Nanobody substitutions against APE_1986.1

The surface this nanobody covers on APE_1986.1, an uncharacterized protein from Aeropyrum pernix, is mostly helical. It mixes glutamates and arginines with a tryptophan and several aliphatic side chains, while loops contribute a tyrosine and a glycine. All structures and outcomes here come from computation, and none is measured.

Target sequence: MRALIFGRFQPFHKGHLSIVKWAFERGYSELVFLVGMASENYTPRNPFTAGERIEMIRLSFLDAGLPLEKAITATIRTLETSIGSVYYVLSYVPRVDTILTRNPVIAKIFLDAGVNVERPPLFNRDEWRGEKIRMWIARGDDRWRSTVTPSTARFIEEIGGVERIRWSLASD

Starting nanobody: QLQLVESGGGLVQAGGSLRLSCTASGSVSVMGWFRQGPGKEREFVAYIIVRVDAPRYADSVKGRFTISRDNAKNTLYLQMNSLKSEDTAVYYCAVEAVSSKRVIVWGKGTRVTVSS

Predicted structure:
Amino acid sequence: MRALIFGRFQPFHKGHLSIVKWAFERGYSELVFLVGMASENYTPRNPFTAGERIEMIRLSFLDAGLPLEKAITATIRTLETSIGSVYYVLSYVPRVDTILTRNPVIAKIFLDAGVNVERPPLFNRDEWRGEKIRMWIARGDDRWRSTVTPSTARFIEEIGGVERIRWSLASD
Amino acid sequence: QLQLVESGGGLVQAGGSLRLSCTASGSVSVMGWFRQGPGKEREFVAYIIVRVDAPRYADSVKGRFTISRDNAKNTLYLQMNSLKSEDTAVYYCAVEAVSSKRVIVWGKGTRVTVSS
Repeated sequence: MRALIFGRFQPFHKGHLSIVKWAFERGYSELVFLVGMASENYTPRNPFTAGERIEMIRLSFLDAGLPLEKAITATIRTLETSIGSVYYVLSYVPRVDTILTRNPVIAKIFLDAGVNVERPPLFNRDEWRGEKIRMWIARGDDRWRSTVTPSTARFIEEIGGVERIRWSLASD
Repeated sequence: QLQLVESGGGLVQAGGSLRLSCTASGSVSVMGWFRQGPGKEREFVAYIIVRVDAPRYADSVKGRFTISRDNAKNTLYLQMNSLKSEDTAVYYCAVEAVSSKRVIVWGKGTRVTVSS
């Protein structure tokens, strides 16, 4: 049974990983990660490339001891909230049985198209939001390191991601 | 204190080329170029993240301008091709020192004038 998780993952953080762990505990056998806004990078809202975001998913699985073979990644140029057609989204992913979303508009659209929907629990950590994490990186606030897995934090530093985010505000 | 020396500015005809250089006196984590045209605010041109050699350009200069770096000389270059009158500006080297990650140090600027 495959679940779809659609997001920007800018970066892939512990909030996303919590949904992953919950989904495996629910009995999903494979997860499909659809990376949105995949062609945008080096901007304040989308600093990381799609390839870098896919690497973060992989690193987070490894840090958590999760099997990589159960993660399938795909990319799409649009946002979840900008979907005009479920069938368009489904054309970019392999077979999925269920979408995991808390967005009631997205849930309705997928249900009307005959796709199962499940609402994951709210992992209510204020710091586990991409916007806040990027703000902390930009301001030199080291709390961002605890919002991602250790290998993800190291990867962000190794690719120059801290500098990229800081200077993306100077360039905006 | 970190010091920046820019050079390479001048007068050039539209469609021509210039090469700017900037040498930093100490270790830097980011080097880049900004410009300020007459009556305009300072705007981003290009930067490079030194550790990963990752260049980034403003949309207005993509395909025409190229940055490169000589690590041995701690020098950043800006090759400006296909120059347009709207490229007329004072070009400022800007760096982030390794020791002060949130502080941008500015050069004094070098003037580029593109005549039509």

Numbering runs sequentially along each chain and follows no antibody scheme. In the starting model, binder Val30, Tyr47, Glu96 and Ile104 gather around target Trp167. Binder Glu96 also forms a salt bridge with target Arg166, and binder Arg51 hydrogen-bonds to the backbone of target Glu157. Each variant is built from and compared with the current lead, initially this design.

1. Q: What does R51V+V52F do in the binder's CDR2 loop? A: The variant is predicted to bind more weakly, so the starting design stays. In that design, binder Arg51 reaches the backbone of target Glu157, and binder Val52 rests against target Ile159. A valine side chain cannot donate arginine's hydrogen bond, and phenylalanine needs more room than valine. Either could matter, but the variant has no reliable docked position in which to check.

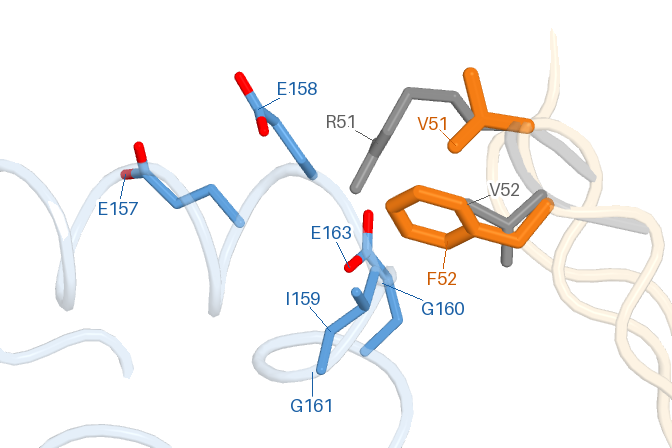
R51V+V52F laid onto the earlier pose near target Glu157, Ile159 and Glu163, with old side chains gray, new ones orange and target residues blue. In every panel, a dashed line is a polar contact in that particular model; the text counts only contacts that most of the models share.

2. Q: What follows from V52L+V95I, in CDR2 and CDR3? A: The pair is predicted to boost binding and becomes the current lead. Binder Leu52 only brushes target Glu158, Ile159 and Gly160, where valine packed against Ile159, and binder position 95 still just grazes target Trp167. The pose shifts, bringing binder Phe44 and Tyr47 against target Ser168 and binder Ala94 against Trp167. Meanwhile binder Val30, Phe44 and Ile49 leave target Glu163, Ser171 and Arg164, respectively. The benefit may come from this reseating, and neither substitution can be credited alone.

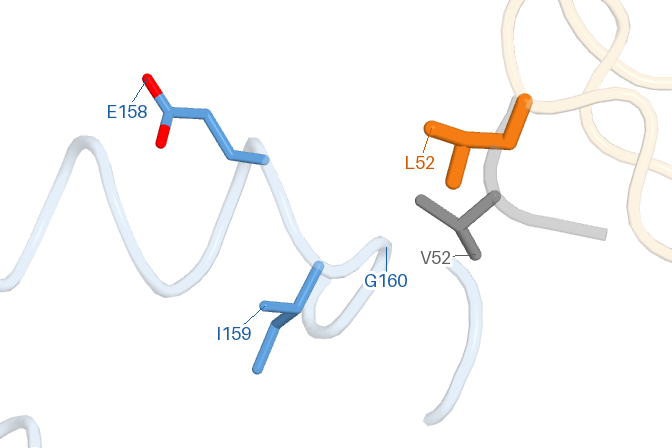
V52L beside target Glu158, Ile159 and Gly160.

3. Q: How does Y47F+R51L fare? A: It is predicted to diminish binding sharply. In the current lead, binder Tyr47 lies against target Glu163, Trp167 and Ser168 and hydrogen-bonds to the backbone of target Arg164. Phenylalanine lacks its hydroxyl, while leucine cannot make binder Arg51's bond to target Glu157. Losing these polar anchors may be why the variant cannot be placed with confidence, though their effects are not separated.

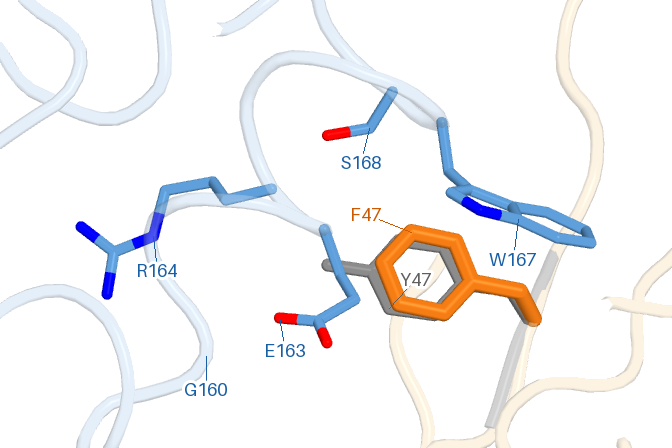
Y47F laid onto the earlier pose, with target Glu163, Arg164, Trp167 and Ser168.

4. Q: What about M31L, at the end of CDR1? A: This variant is predicted to bind more weakly. Both methionine and leucine make only glancing contact with target Trp167, but binder Tyr47 loses its packing on target Ser168. The effect may be indirect, with branched leucine changing how nearby binder residues sit.

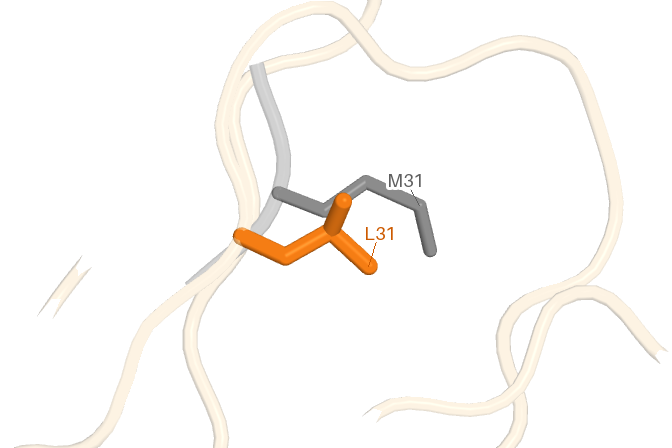
M31L, with no target residue near enough to be drawn.

5. Q: What happens with Y47V, at the edge of CDR2? A: Binding is predicted to diminish greatly, and no dependable pose emerges. Valine has neither the ring that binder Tyr47 lays against target Glu163, Trp167 and Ser168 nor the hydroxyl that reaches the Arg164 backbone. Because this substitution comes alone, it suggests that a small hydrophobic side chain is not enough here.

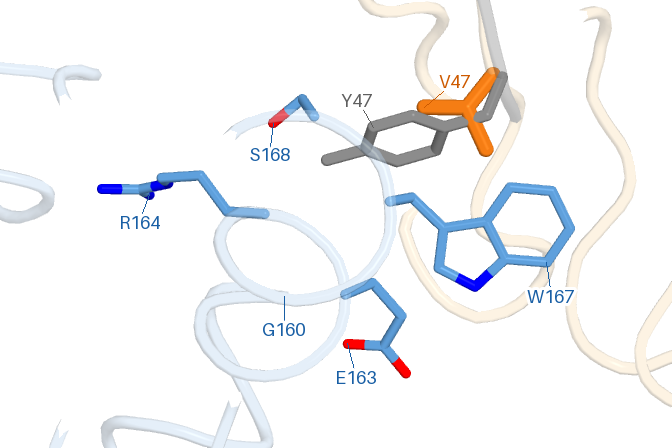
Y47V laid onto the earlier pose, with target Glu163, Arg164, Trp167 and Ser168.

6. Q: How does R102P in CDR3 affect the design? A: The variant is predicted to bind more tightly and takes over as the current lead. Binder Arg102 packed against target Arg166 and made a backbone hydrogen bond to it, whereas proline keeps only the packing. Elsewhere, binder Arg51 gains a salt bridge with target Glu163, binder Val30 returns to Glu163, and binder Phe34 meets target Ala170, while binder Phe44 and Tyr47 leave target Ser168. Proline may help by stiffening the loop or by removing a positive charge beside Arg166.

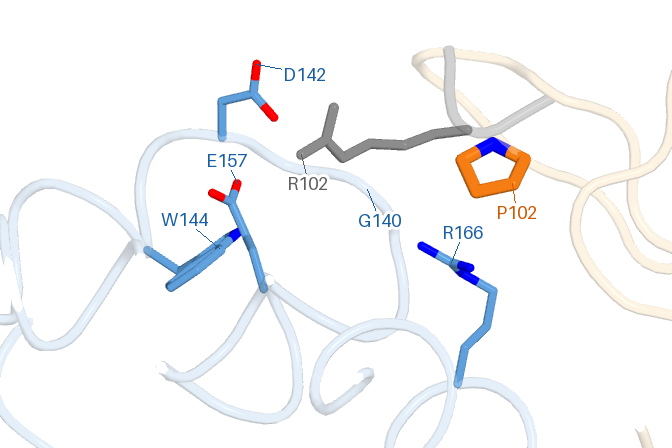
R102P with target Gly140, Asp142, Trp144, Glu157 and Arg166.

7. Q: What does R56T do, just beyond CDR2? A: It is predicted to diminish binding. Threonine still lies against target Tyr42, as binder Arg56 does, so the contacts do not explain the difference. One possibility is that a long, positively charged side chain suits that aromatic ring better.

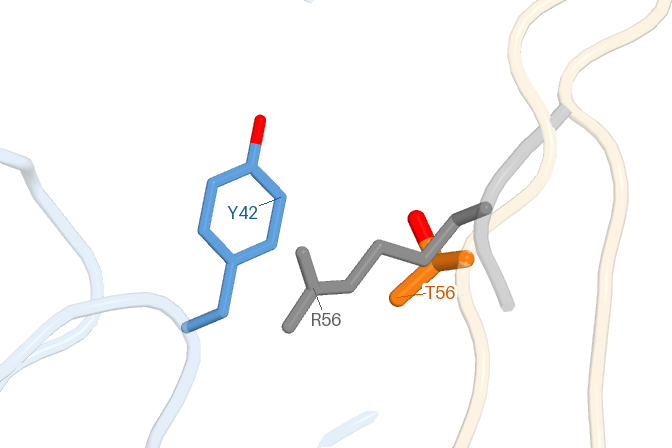
R56T beside target Tyr42.

8. Q: And Y47D? A: The variant is predicted to bind far more weakly, with its placement left uncertain. In the current lead, binder Tyr47 packs against target Trp167. Aspartate is short, charged and costly to bury beside an indole ring. Since hydrophobic valine also fares badly, the shared problem is plausibly the loss of tyrosine's reach and broad ring.

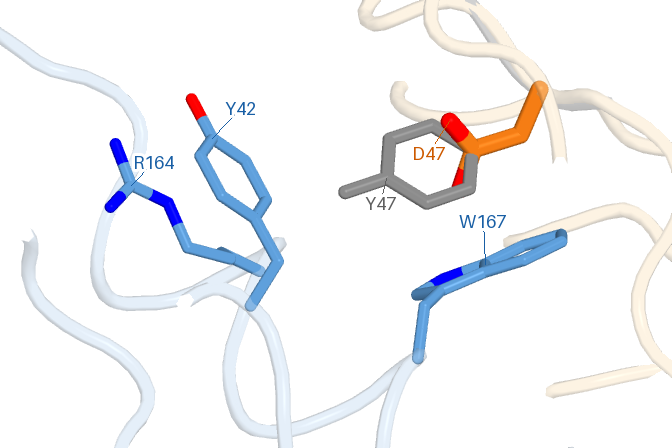
Y47D laid onto the earlier pose, with target Tyr42, Arg164 and Trp167.

9. Q: What comes of A94R+I95R, at the base of CDR3? A: The pair is predicted to diminish binding severely and yields no trustworthy pose. Binder Ala94 sits against target Trp167, which binder Ile95 only skims. Long, charged side chains may crowd this spot, disturb the nanobody's own packing or repel target Arg166. The share due to each substitution is unknown.

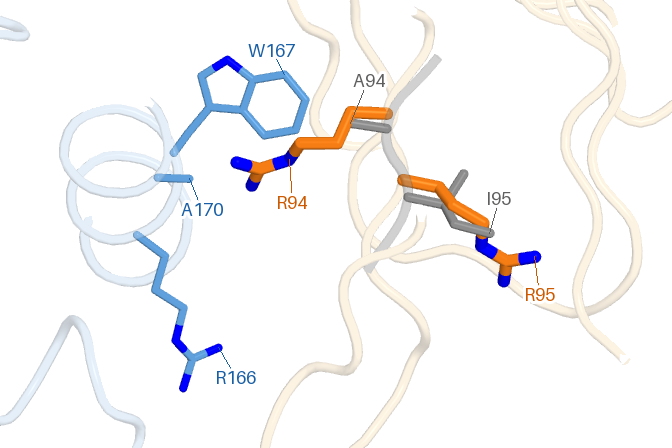
A94R+I95R with target Arg166, Trp167 and Ala170.

10. Q: What is the effect of I49V in CDR2? A: The variant is predicted to bind more weakly. Binder Ile49 spans target Gly160 and Glu163, while valine, one carbon smaller, reaches only Glu163. Glycine has no side chain to extend toward a partner, so the binder probably has to supply the length that closes this gap.

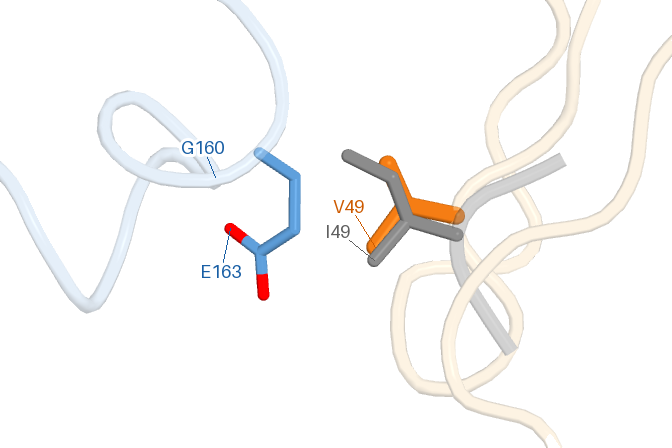
I49V beside target Gly160 and Glu163.

11. Q: How does R56F compare with the current lead? A: Binding is predicted to diminish. Phenylalanine keeps the contact that binder Arg56 makes with target Tyr42, so no missing contact accounts for the result. Neither a small polar residue nor an aromatic one matches arginine, which suggests that its charge or flexible reach matters.

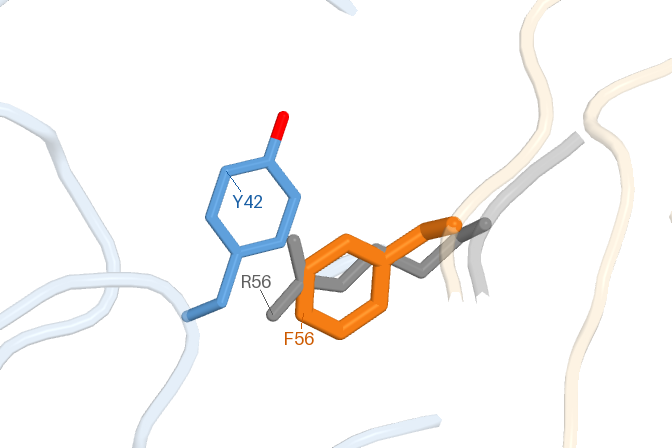
R56F beside target Tyr42.

12. Q: What happens with R51S+L52P? A: This variant is predicted to bind much more weakly and cannot be reliably positioned. Serine is uncharged and probably too short to replace binder Arg51's links to target Glu157 and Glu163. Binder Leu52 has only marginal contact with target Glu158 through Gly160, but proline there could reshape the loop. Either substitution, or both, may be responsible.

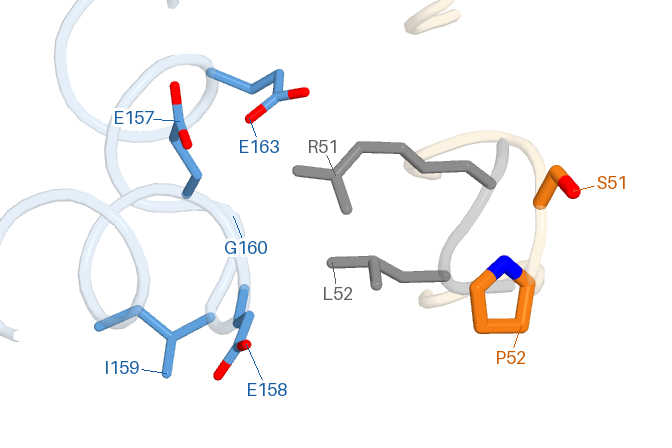
R51S+L52P laid onto the earlier pose, with target Glu157, Glu158, Ile159, Gly160 and Glu163.

13. Q: What does E96D do in CDR3? A: It is predicted to boost binding and is carried forward in the current lead. Aspartate keeps the salt bridge to target Arg166 but gives up glutamate's packing on Arg166 and Trp167 and its hydrogen bond to Trp167. Binder Ser99 gains a backbone hydrogen bond to Arg166, binder Pro102 reaches target Ala138, and binder Ile104 meets target Ala170 as binder Phe34 leaves it. The shorter acid may let the loop settle closer while preserving the charge pair.

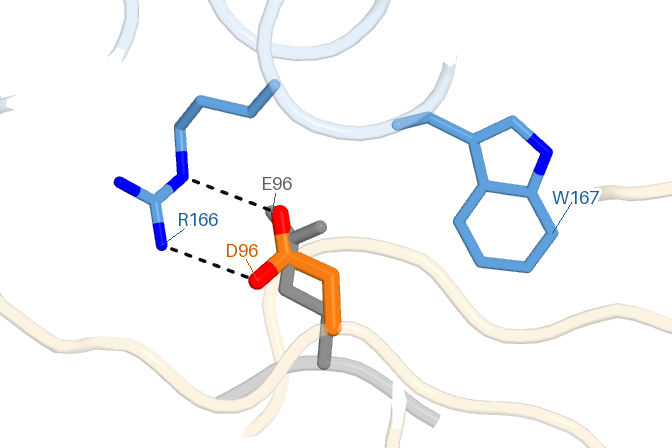
E96D with target Arg166 and Trp167, the old binder laid onto the new pose.

14. Q: What about I49L? A: The variant is predicted to bind far more weakly. Binder Ile49 fits against target Gly160 and Glu163, but with leucine no convincing complex forms in the model. These side chains are the same size and differ in branching. Taken with the milder loss for valine, this suggests that the position needs isoleucine's branch near the backbone as well as its length.

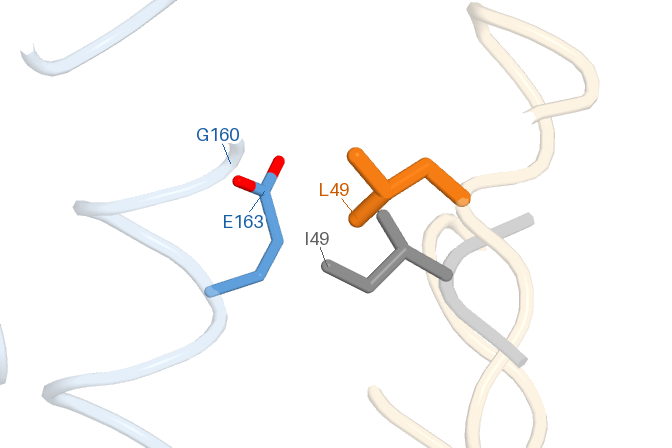
I49L beside target Gly160 and Glu163.

15. Q: How does S29G in CDR1 fare? A: It is predicted to diminish binding greatly. Binder Ser29 only grazes target Glu163, and glycine makes no consistent contact. Binder Pro102 trades target Arg166 for Arg139, binder Ile104 loses target Ser171, and binder Arg56 gains a hydrogen bond to target Asn41. These changes do not readily explain so large a drop, although glycine may loosen the loop.

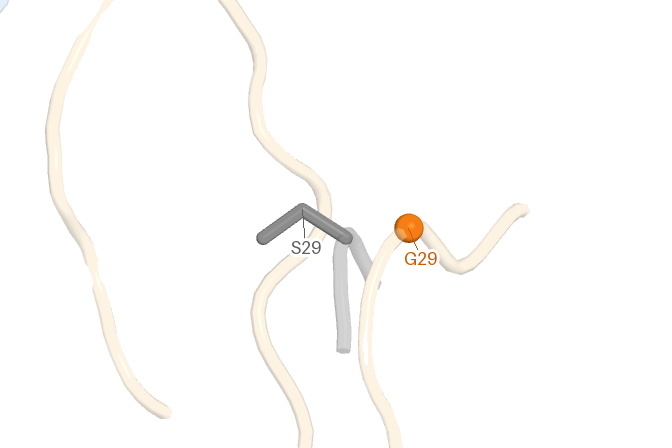
S29G, with no target residue near enough to be drawn.

16. Q: What follows from G32R+R51H? A: The variant is predicted to bind much more weakly, and its pose is unresolved. Binder Gly32 lies at the fringe of target Trp167, where arginine may not fit. Histidine, shorter and mostly neutral, is unlikely to reproduce binder Arg51's hydrogen bond to target Glu157 or its packing and salt bridge with target Glu163. The two effects cannot be told apart.

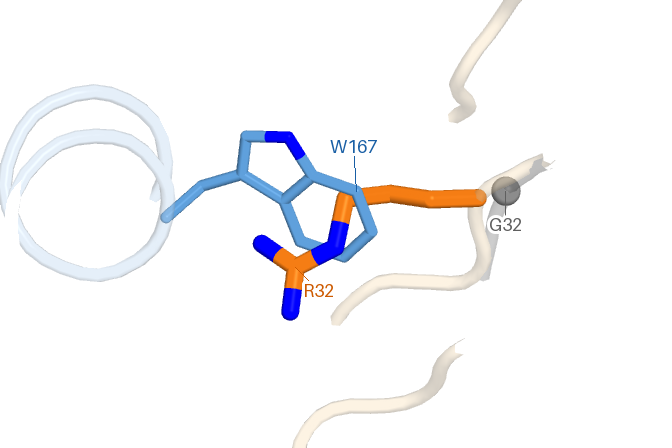
G32R laid onto the earlier pose beside target Trp167.

17. Q: What is the effect of P102L? A: The variant is predicted to bind about as tightly as the current lead, which stays in place. Leucine retains proline's contacts with target Ala138 and Arg166 and adds target Leu169 and Ala170, without evident benefit. Since both residues serve, the earlier gain at this position may owe more to replacing arginine with a nonpolar side chain than to proline's rigidity.

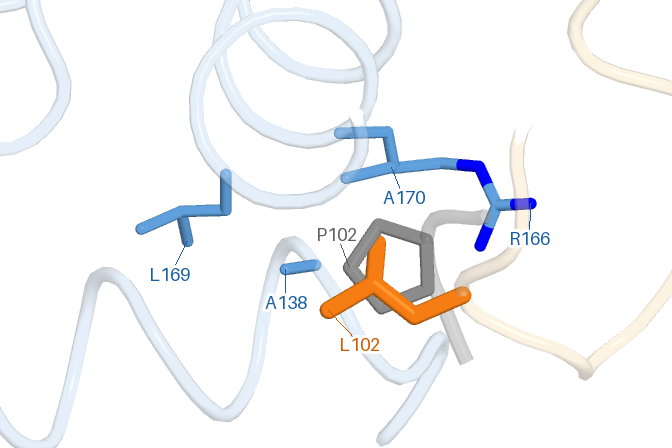
P102L with target Ala138, Arg166, Leu169 and Ala170.

The best design overall carries V52L+V95I+E96D+R102P. It is predicted to bind far more tightly than the start, and its interface is modelled with confidence.

Final nanobody: QLQLVESGGGLVQAGGSLRLSCTASGSVSVMGWFRQGPGKEREFVAYIIVRLDAPRYADSVKGRFTISRDNAKNTLYLQMNSLKSEDTAVYYCAIDAVSSKPVIVWGKGTRVTVSS

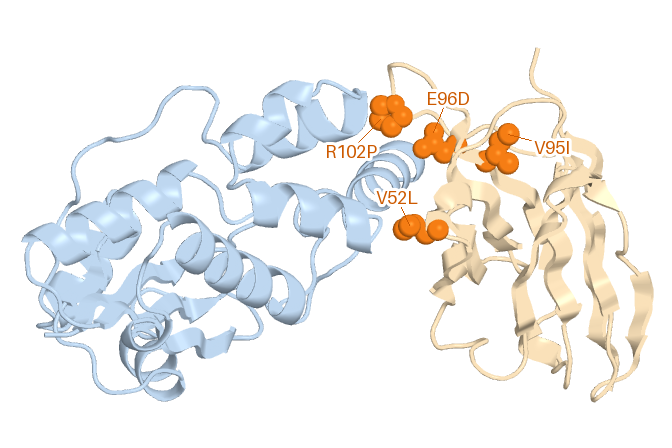
The whole final complex, with the target pale blue, the binder pale orange and side chains that differ from the start as orange spheres.

What does this target want from a binder? The predictions favor surrounding target Trp167 with binder Val30, Phe34, Tyr47, Ala94 and Ile104. They also favor complementary charges nearby: binder Arg51 pairs with target Glu163 and bonds to the Glu157 backbone, while the short acid of binder Asp96 pairs with target Arg166. Arg51 is only ever replaced alongside another residue, so its individual importance remains an inference. Isoleucine is preferred at binder position 49 against target Gly160 and Glu163, arginine at 56 against target Tyr42, and proline or leucine at 102 against target Ala138 and Arg166. Binder Leu52 and Ile95 are supported as a pair.

In the binder, the predictions argue against shrinking Tyr47, altering the shape of Ile49, or putting glycine at 29 or leucine at 31. With less certainty about the individual positions, they also disfavor arginine at 32, 94 and 95, close to the target's tryptophan.